A tryptophan on a helix marks this site on the target, a DUF4177 domain-containing protein, with an aspartate a turn away and a proline-bearing strand alongside.

Target sequence: MTTWEYATVPLMVHATKQILDNWGSDGWELVAVLPGAPTGTPTSTPEGNMVPPPPGNPVAYFKRPRGD

Starting nanobody (VHH) sequence: QVQLVESGGGLVQPGGSLRLSCAASGFSISSPRVHYLGWFRQAPGQGLEAVAAIIGSRGSPYYADSVKGRFTISRDNSKNTLYLQMNSLRAEDTAVYYCAAFASGSGYSGGSFSYWGQGTLVTVSS

In silico complex, binder last:
């Protein structure tokens, strides 16, 4: 019976394709990409307007068949 | 027995520079199985942000927009060490900085590995 092993890898905006291709070259299949959680609390501009925190880096979930 | 140990953090004034080191043991950072070497940071009360990375064994460096032009990632394969040169530091760069390596094993029972250092604190304060 085929079982699966998984890997999770943070992505960077400018490196997404390179990361995916490098893992793919080693037999890993992309399963999902989840957005990152917010990285902090809202802040204010000097004018007093609220600024929401940016999201964290997305995470890629890979799988490949487990040996044995 | 795999270990990543960061060093080089400290207190610095805005506009200053620091160089972080990440010494690896138990594996080679130049192995073709190491797909991703990176620096991450976490400011107090905030989530983890990817800062800089080297992707693949011969890949080019990549940077978050917040540090591009100020930070330089590099490695010295003979010393098995990853570096982050941080120039023109700002208060918002204050964080614990972690190095990480993401690798896979080859062949039938290879697996995947995520290795993280313990972190080194950088404080940028006027």
């Amino acid at each position: 019976m085929t079982t699966w092993e998984y890997a999770t890898v943070p992505l960077m905006v400018h490196a997404t394709k390179q990361i995916l291709d490098n893992w793919g070259s080693d037999g890993w299949e992309l399963v999902a990409v989840l957005p990152g959680a917010p990285t902090g609390t809202p802040t204010s501009t000097p004018e007093g307007n609220m600024v929401p925190p940016p999201p964290g880096n997305p995470v890629a979930y890979f799988k490949r068949p487990r040996g044995d | 027995q795999v270990q990543l140990v960061e060093s080089g953090g400290g207190l610095v004034q805005p506009g200053g520079s620091l160089r972080l080191s990440c010494a690896a043991s138990g594996f080679s950072i130049s192995s073709p199985r190491v797909h991703y070497l990176g620096w991450f940071r976490q400011a107090p009360g905030q989530g983890l942000e990817a800062v800089a990375a080297i992707i693949g064994s011969r890949g080019s460096p990549y940077y978050a927009d917040s540090v591009k032009g100020r930070f330089t990632i590099s490695r010295d394969n003979s010393k098995n060490t990853l570096y982050l040169q941080m120039n023109s530091l700002r208060a918002e760069d204050t964080a614990v900085y972690y190095c990480a390596a993401f690798a896979s094993g080859s062949g039938y029972s290879g697996g995947s590995f995520s290795y993280w250092g313990q972190g080194t604190l950088v404080t940028v304060s006027s």

Every structure and binding effect here is computed rather than measured. Numbering is sequential along each chain, not by antibody convention.

That tryptophan, target W23, meets the binder's CDR1 and CDR3 loops, while CDR2 lies against target Q18 and I19. Each round makes substitutions in the parent, the best binder so far, which is replaced only by a predicted improvement.

## Round 1: G111

In which direction does G111->V push binding?

Prediction: Nowhere; it stays about level. The CDR3 glycine's backbone hydrogen-bonds to target E5, whereas valine only grazes E5 and R66. Binder S112 also loses contact with target A7, so both interactions seem dispensable.

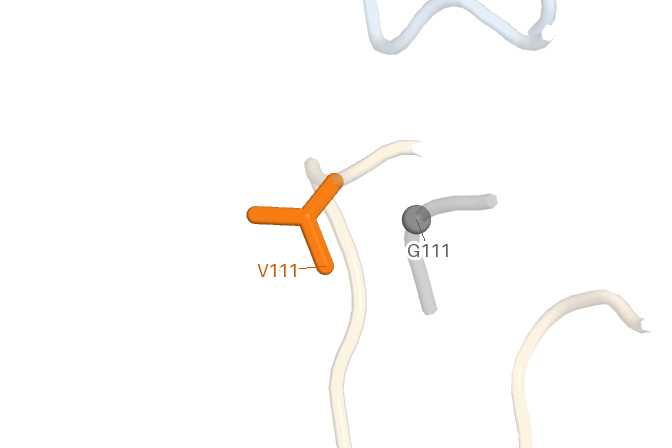
G111->V, with the old binder (gray) overlaid on the new pose (orange); target residues, blue elsewhere, are too distant to draw. Here and below, any dashes link polar atoms that lie close in one sampled model; a bond that most other predictions lack is treated as absent in the text.

## Round 2: G111

What does G111->K do to binding?

Prediction: Nothing notable; binding holds steady. Lysine also gives up the bond to target E5 and merely brushes R66. Side chains here probably contribute little.

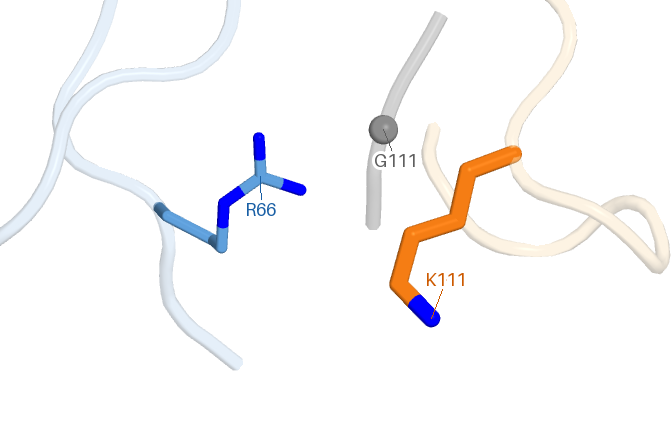
G111->K near target R66, with the old binder overlaid on the new pose.

## Round 3: F102

If we make F102->G, do we lose affinity?

Prediction: Yes, affinity falls sharply. The CDR3 phenylalanine rests against target P10, and the glycine variant cannot be placed reliably. Aromatic rings stack well on proline, so a hydrophobic anchor is probably lost.

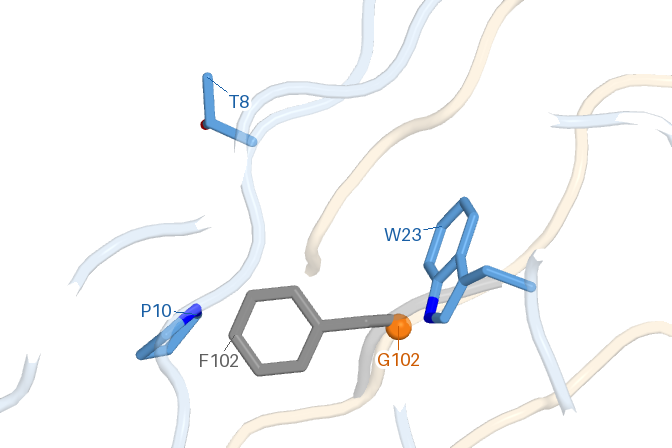
F102->G overlaid on the parent's pose, with target T8, P10 and W23.

## Round 4: H35 and F102

Does H35->K with F102->W improve, impair or maintain binding?

Prediction: Likely maintains. In CDR1, lysine turns histidine's hydrogen bond with target D26 into a salt bridge, while binder R33 loses its own bridge there. Tryptophan still covers target P10, reaches W23 and hydrogen-bonds to the T8 backbone. Gains and losses may cancel, and the parent stays.

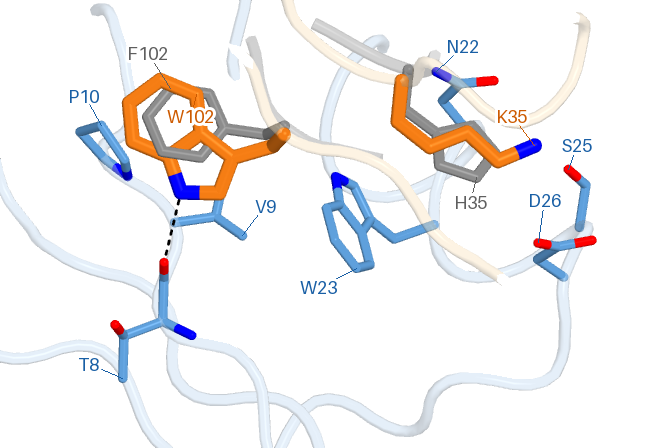
H35->K and F102->W with target T8, P10, W23 and D26.

## Round 5: G110

In which direction does G110->S push binding?

Prediction: Neither way, to any real degree. This CDR3 glycine skims target R64, and serine skims E5 as well, apparently too loosely for its hydroxyl to help.

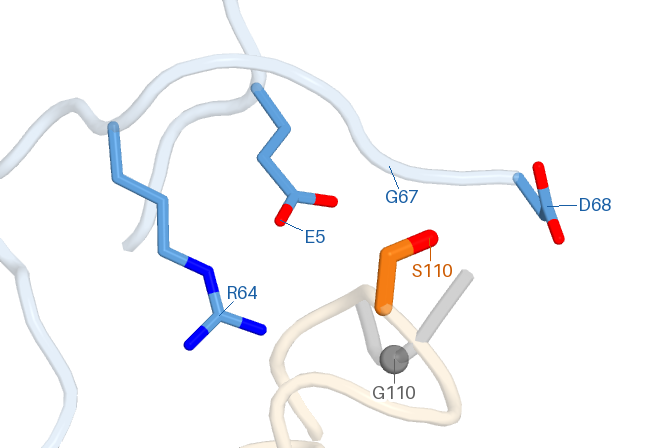
G110->S with target E5, R64, G67 and D68.

## Round 6: Y36

What does Y36->F do to binding?

Prediction: It weakens binding greatly. The CDR1 tyrosine lies against target V9, P10 and I19 and hydrogen-bonds to the P10 backbone. Phenylalanine lacks only the hydroxyl yet yields no dependable pose, suggesting that a ring here needs that polar tether.

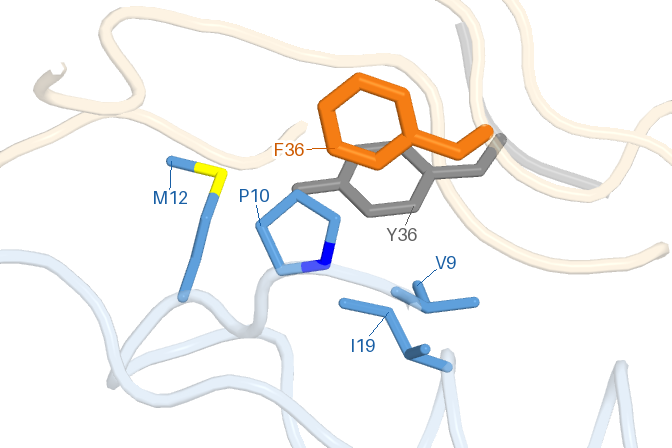
Y36->F overlaid on the parent's pose, with target V9, P10, M12 and I19.

## Round 7: H35 and S112

If we make H35->M and S112->W, do we lose affinity?

Prediction: Yes, a great deal. Histidine hydrogen-bonds to target D26, while the CDR3 serine bonds to the target's Y6 backbone amid A7, W23 and W28. The variant's placement is uncertain. Lost polarity, crowding by the new tryptophan, or both could be responsible.

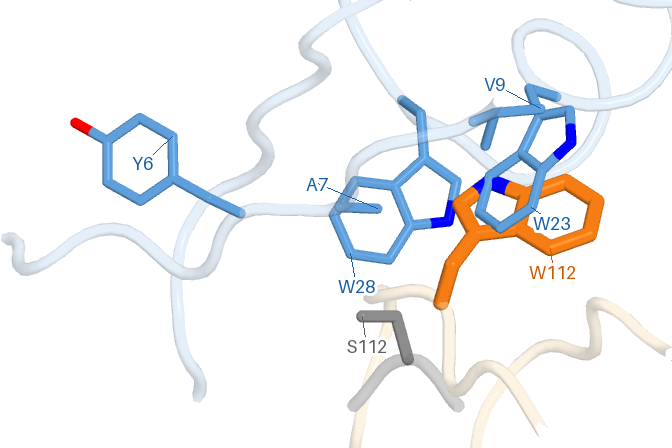
S112->W overlaid on the parent's pose, with target Y6, A7, W23 and W28.

## Round 8: F102

Does F102->L improve, impair or maintain binding?

Prediction: Likely impairs, severely. Leucine is hydrophobic, yet no convincing complex emerges. Target P10 appears to need a flat aromatic face, which a branched side chain cannot supply.

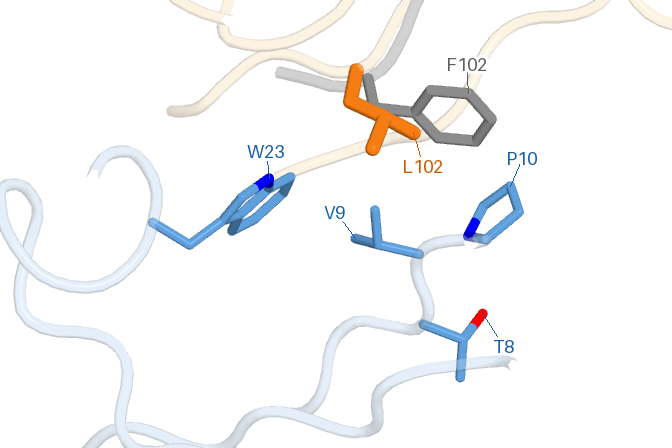
F102->L overlaid on the parent's pose, with target T8, V9, P10 and W23.

## Round 9: H35 and A103

In which direction do H35->K and A103->Y push binding?

Prediction: Upward, and both enter the parent. Lysine replaces histidine's hydrogen bond to target D26 with a salt bridge, and its backbone bonds to target N22. The CDR3 tyrosine, like alanine, only grazes target W23. Charge pairing is a plausible cause, but round 4 includes the same lysine without a gain, so neither substitution earns sole credit.

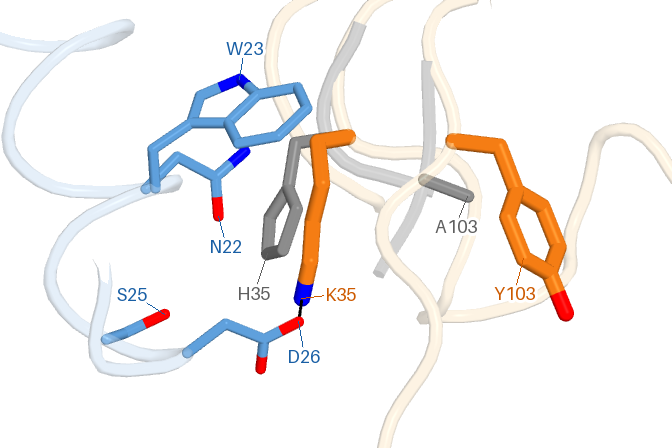
H35->K and A103->Y with target N22, W23, S25 and D26.

## Round 10: I55

What does I55->W do to binding?

Prediction: It weakens binding drastically. This CDR2 isoleucine fits against Q18, I19 and N22 on the target helix. Tryptophan leaves the pose in doubt, probably because its double ring is too bulky.

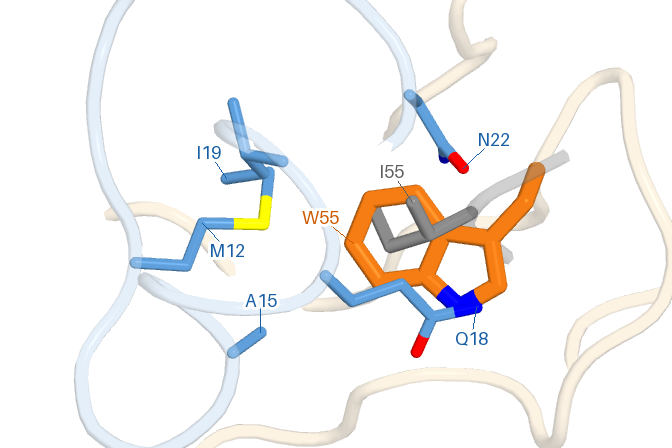
I55->W with target M12, A15, Q18, I19 and N22.

## Round 11: K35 and Y36

If we make K35->T and Y36->F, do we lose affinity?

Prediction: Yes, it drops steeply. No reliable pose remains. Threonine cannot form lysine's salt bridge with target D26, nor phenylalanine the hydrogen bond to target P10. Since Y36->F is damaging alone, threonine's share is unknown.

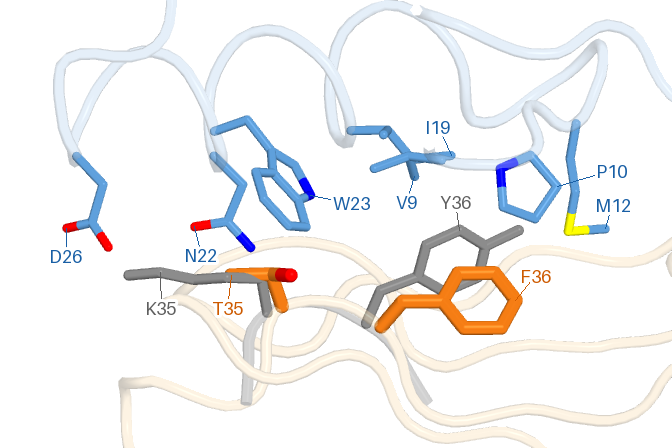
K35->T and Y36->F overlaid on the parent's pose, with target P10, I19, W23 and D26.

## Round 12: G56

Does G56->D improve, impair or maintain binding?

Prediction: Likely maintains. The CDR2 glycine hardly reaches target N22. Aspartate leans on target Q18, and the backbone of binder I55 gains a hydrogen bond to target N22. These additions bring no evident benefit, so glycine stays.

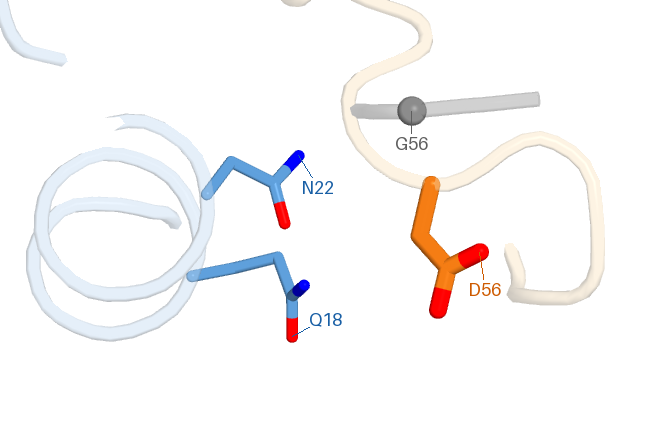
G56->D with target Q18 and N22.

## Round 13: F102

In which direction does F102->I push binding?

Prediction: Far downward. Like leucine, isoleucine removes the ring from target P10 and gives no trustworthy pose, reinforcing the inference that hydrophobicity alone is insufficient.

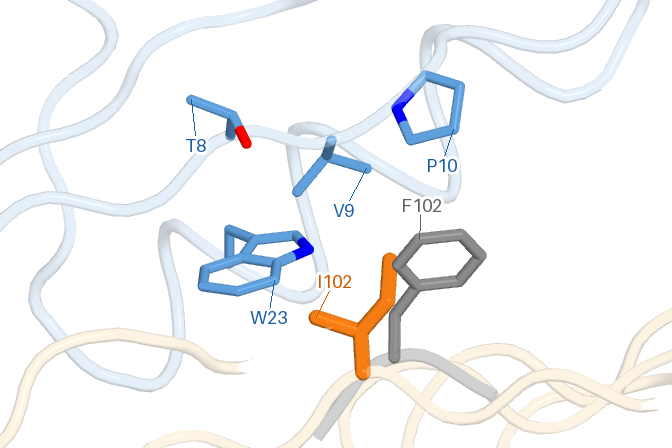
F102->I with target T8, V9, P10 and W23.

## Round 14: Y62 and F102

What do Y62->N and F102->S do to binding?

Prediction: They weaken it greatly. The CDR2 tyrosine covers target H14, A15 and Q18, and phenylalanine covers target P10. With two small polar replacements, the pose is unresolved. Losing binder F102 could explain this by itself.

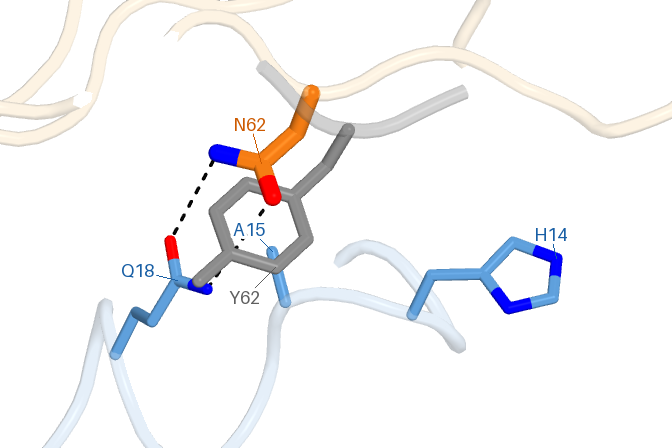
Y62->N with target H14, A15 and Q18.

## Round 15: Y62 and S104

If we make Y62->N and S104->R, do we lose affinity?

Prediction: Yes, heavily. The CDR3 serine nestles against target W23 and hydrogen-bonds to D26 and W28, whereas the variant has no credible pose. Arginine may not fit despite the nearby acid, though losing tyrosine's cover of target H14 may also matter.

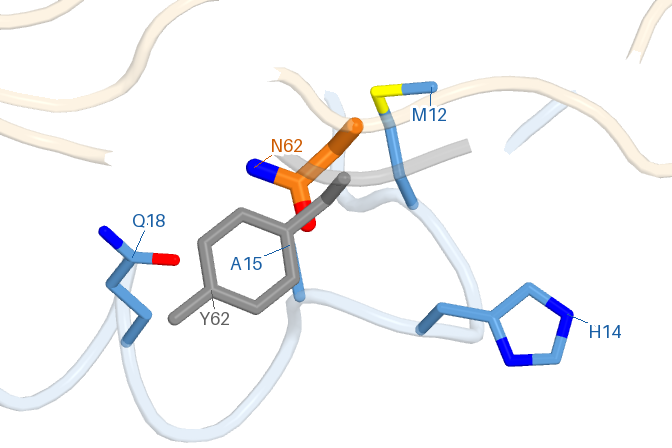
Y62->N with target M12, H14, A15 and Q18.

## Round 16: Y36 and A53

Does Y36->W with A53->W improve, impair or maintain binding?

Prediction: Likely impairs, by a wide margin. Tyrosine bonds to the target's P10 backbone, and the CDR2 alanine just reaches target M12. Two tryptophans plausibly overfill this region, but the pose is too uncertain to tell.

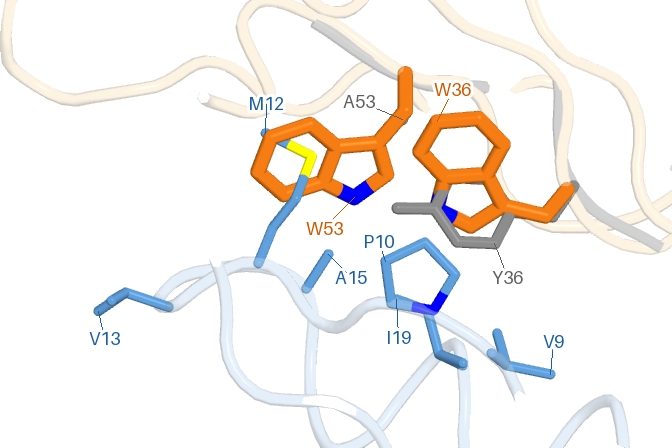
Y36->W and A53->W overlaid on the parent's pose, with target P10, M12 and I19.

## Round 17: G107

In which direction does G107->R push binding?

Prediction: Upward, giving a new parent. The CDR3 glycine has no lasting contact, while arginine lies against target D26, and the backbone of binder S106 gains a hydrogen bond to target R64. Added reach and positive charge near an acid may outweigh the packing lost by binder K35 on target D26 and binder S112 on target W23.

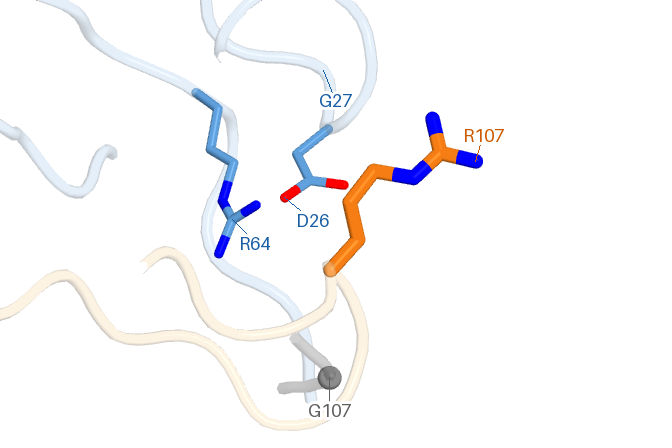
G107->R with target D26, G27 and R64.

## Round 18: R33 and Y62

What do R33->L and Y62->I do to binding?

Prediction: Little; binding holds steady. Leucine forfeits a CDR1 salt bridge to target D26, and isoleucine keeps target H14 and A15 but loses Q18. New contacts, including those of binder Q46 with target T39 and G40, may compensate. Neither substitution is kept.

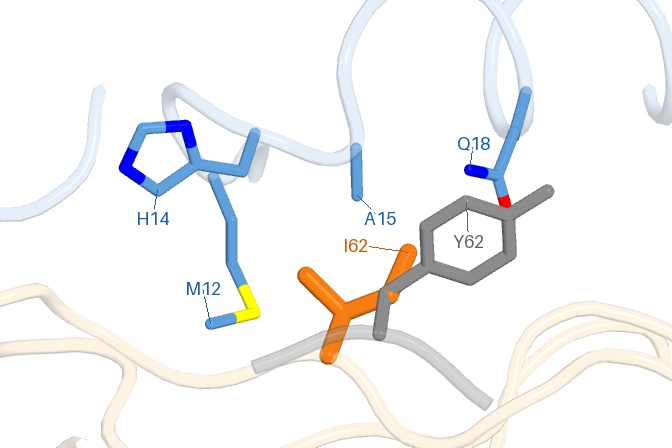
Y62->I with target M12, H14, A15 and Q18.

## Round 19: Y36 and F113

If we make Y36->I and F113->A, do we lose affinity?

Prediction: No, we gain it, and both are kept. Isoleucine gives up tyrosine's hydrogen bond and its contacts with target V9 and W23, but retains P10 and I19 and adds M12. Binder framework residue F40 also reaches target M12, so compact hydrophobic packing may replace the tethered ring. CDR3 position 113 has no stable target contact before or after, but an indirect contribution cannot be excluded.

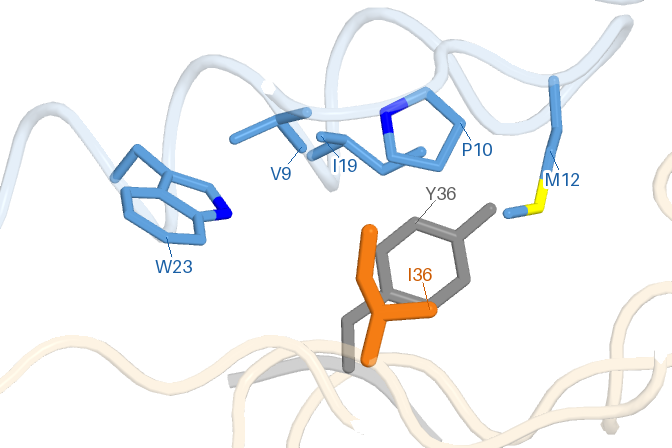
Y36->I with target V9, P10, M12, I19 and W23.

## What the predictions favor

The best design carries H35->K, Y36->I, A103->Y, G107->R and F113->A. It is predicted to bind far better than the start, with moderate confidence in the modelled interface.

Final sequence: QVQLVESGGGLVQPGGSLRLSCAASGFSISSPRVKILGWFRQAPGQGLEAVAAIIGSRGSPYYADSVKGRFTISRDNSKNTLYLQMNSLRAEDTAVYYCAAFYSGSRYSGGSASYWGQGTLVTVSS

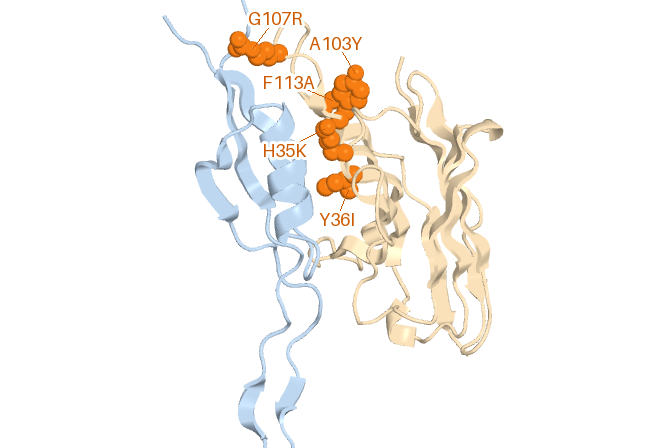
The final complex, with the target pale blue, the binder pale orange and side chains changed from the start as orange spheres.

Against the target's hydrophobic P10, M12 and I19, the predictions favor an aromatic ring at binder position 102 and isoleucine at 55. Binder position 36 takes either a hydrogen-bonding tyrosine or, better when paired with alanine at 113, isoleucine.

Around target W23 and D26, they favor lysine at binder position 35 together with tyrosine at 103, and retaining the small, hydrogen-bonding serines at 104 and 112. Arginine at binder position 107 is the only gain shown in isolation, and in the final model it has shifted to target R64, P65 and G67.

Binder positions 56, 110 and 111 tolerate the substitutions tried, without benefit. The predictions argue against nonaromatic residues at 102, phenylalanine at 36 and tryptophan at 55. Bulky replacements at 36, 53, 104 and 112 and asparagine at 62 also look risky, though that evidence comes only from paired substitutions.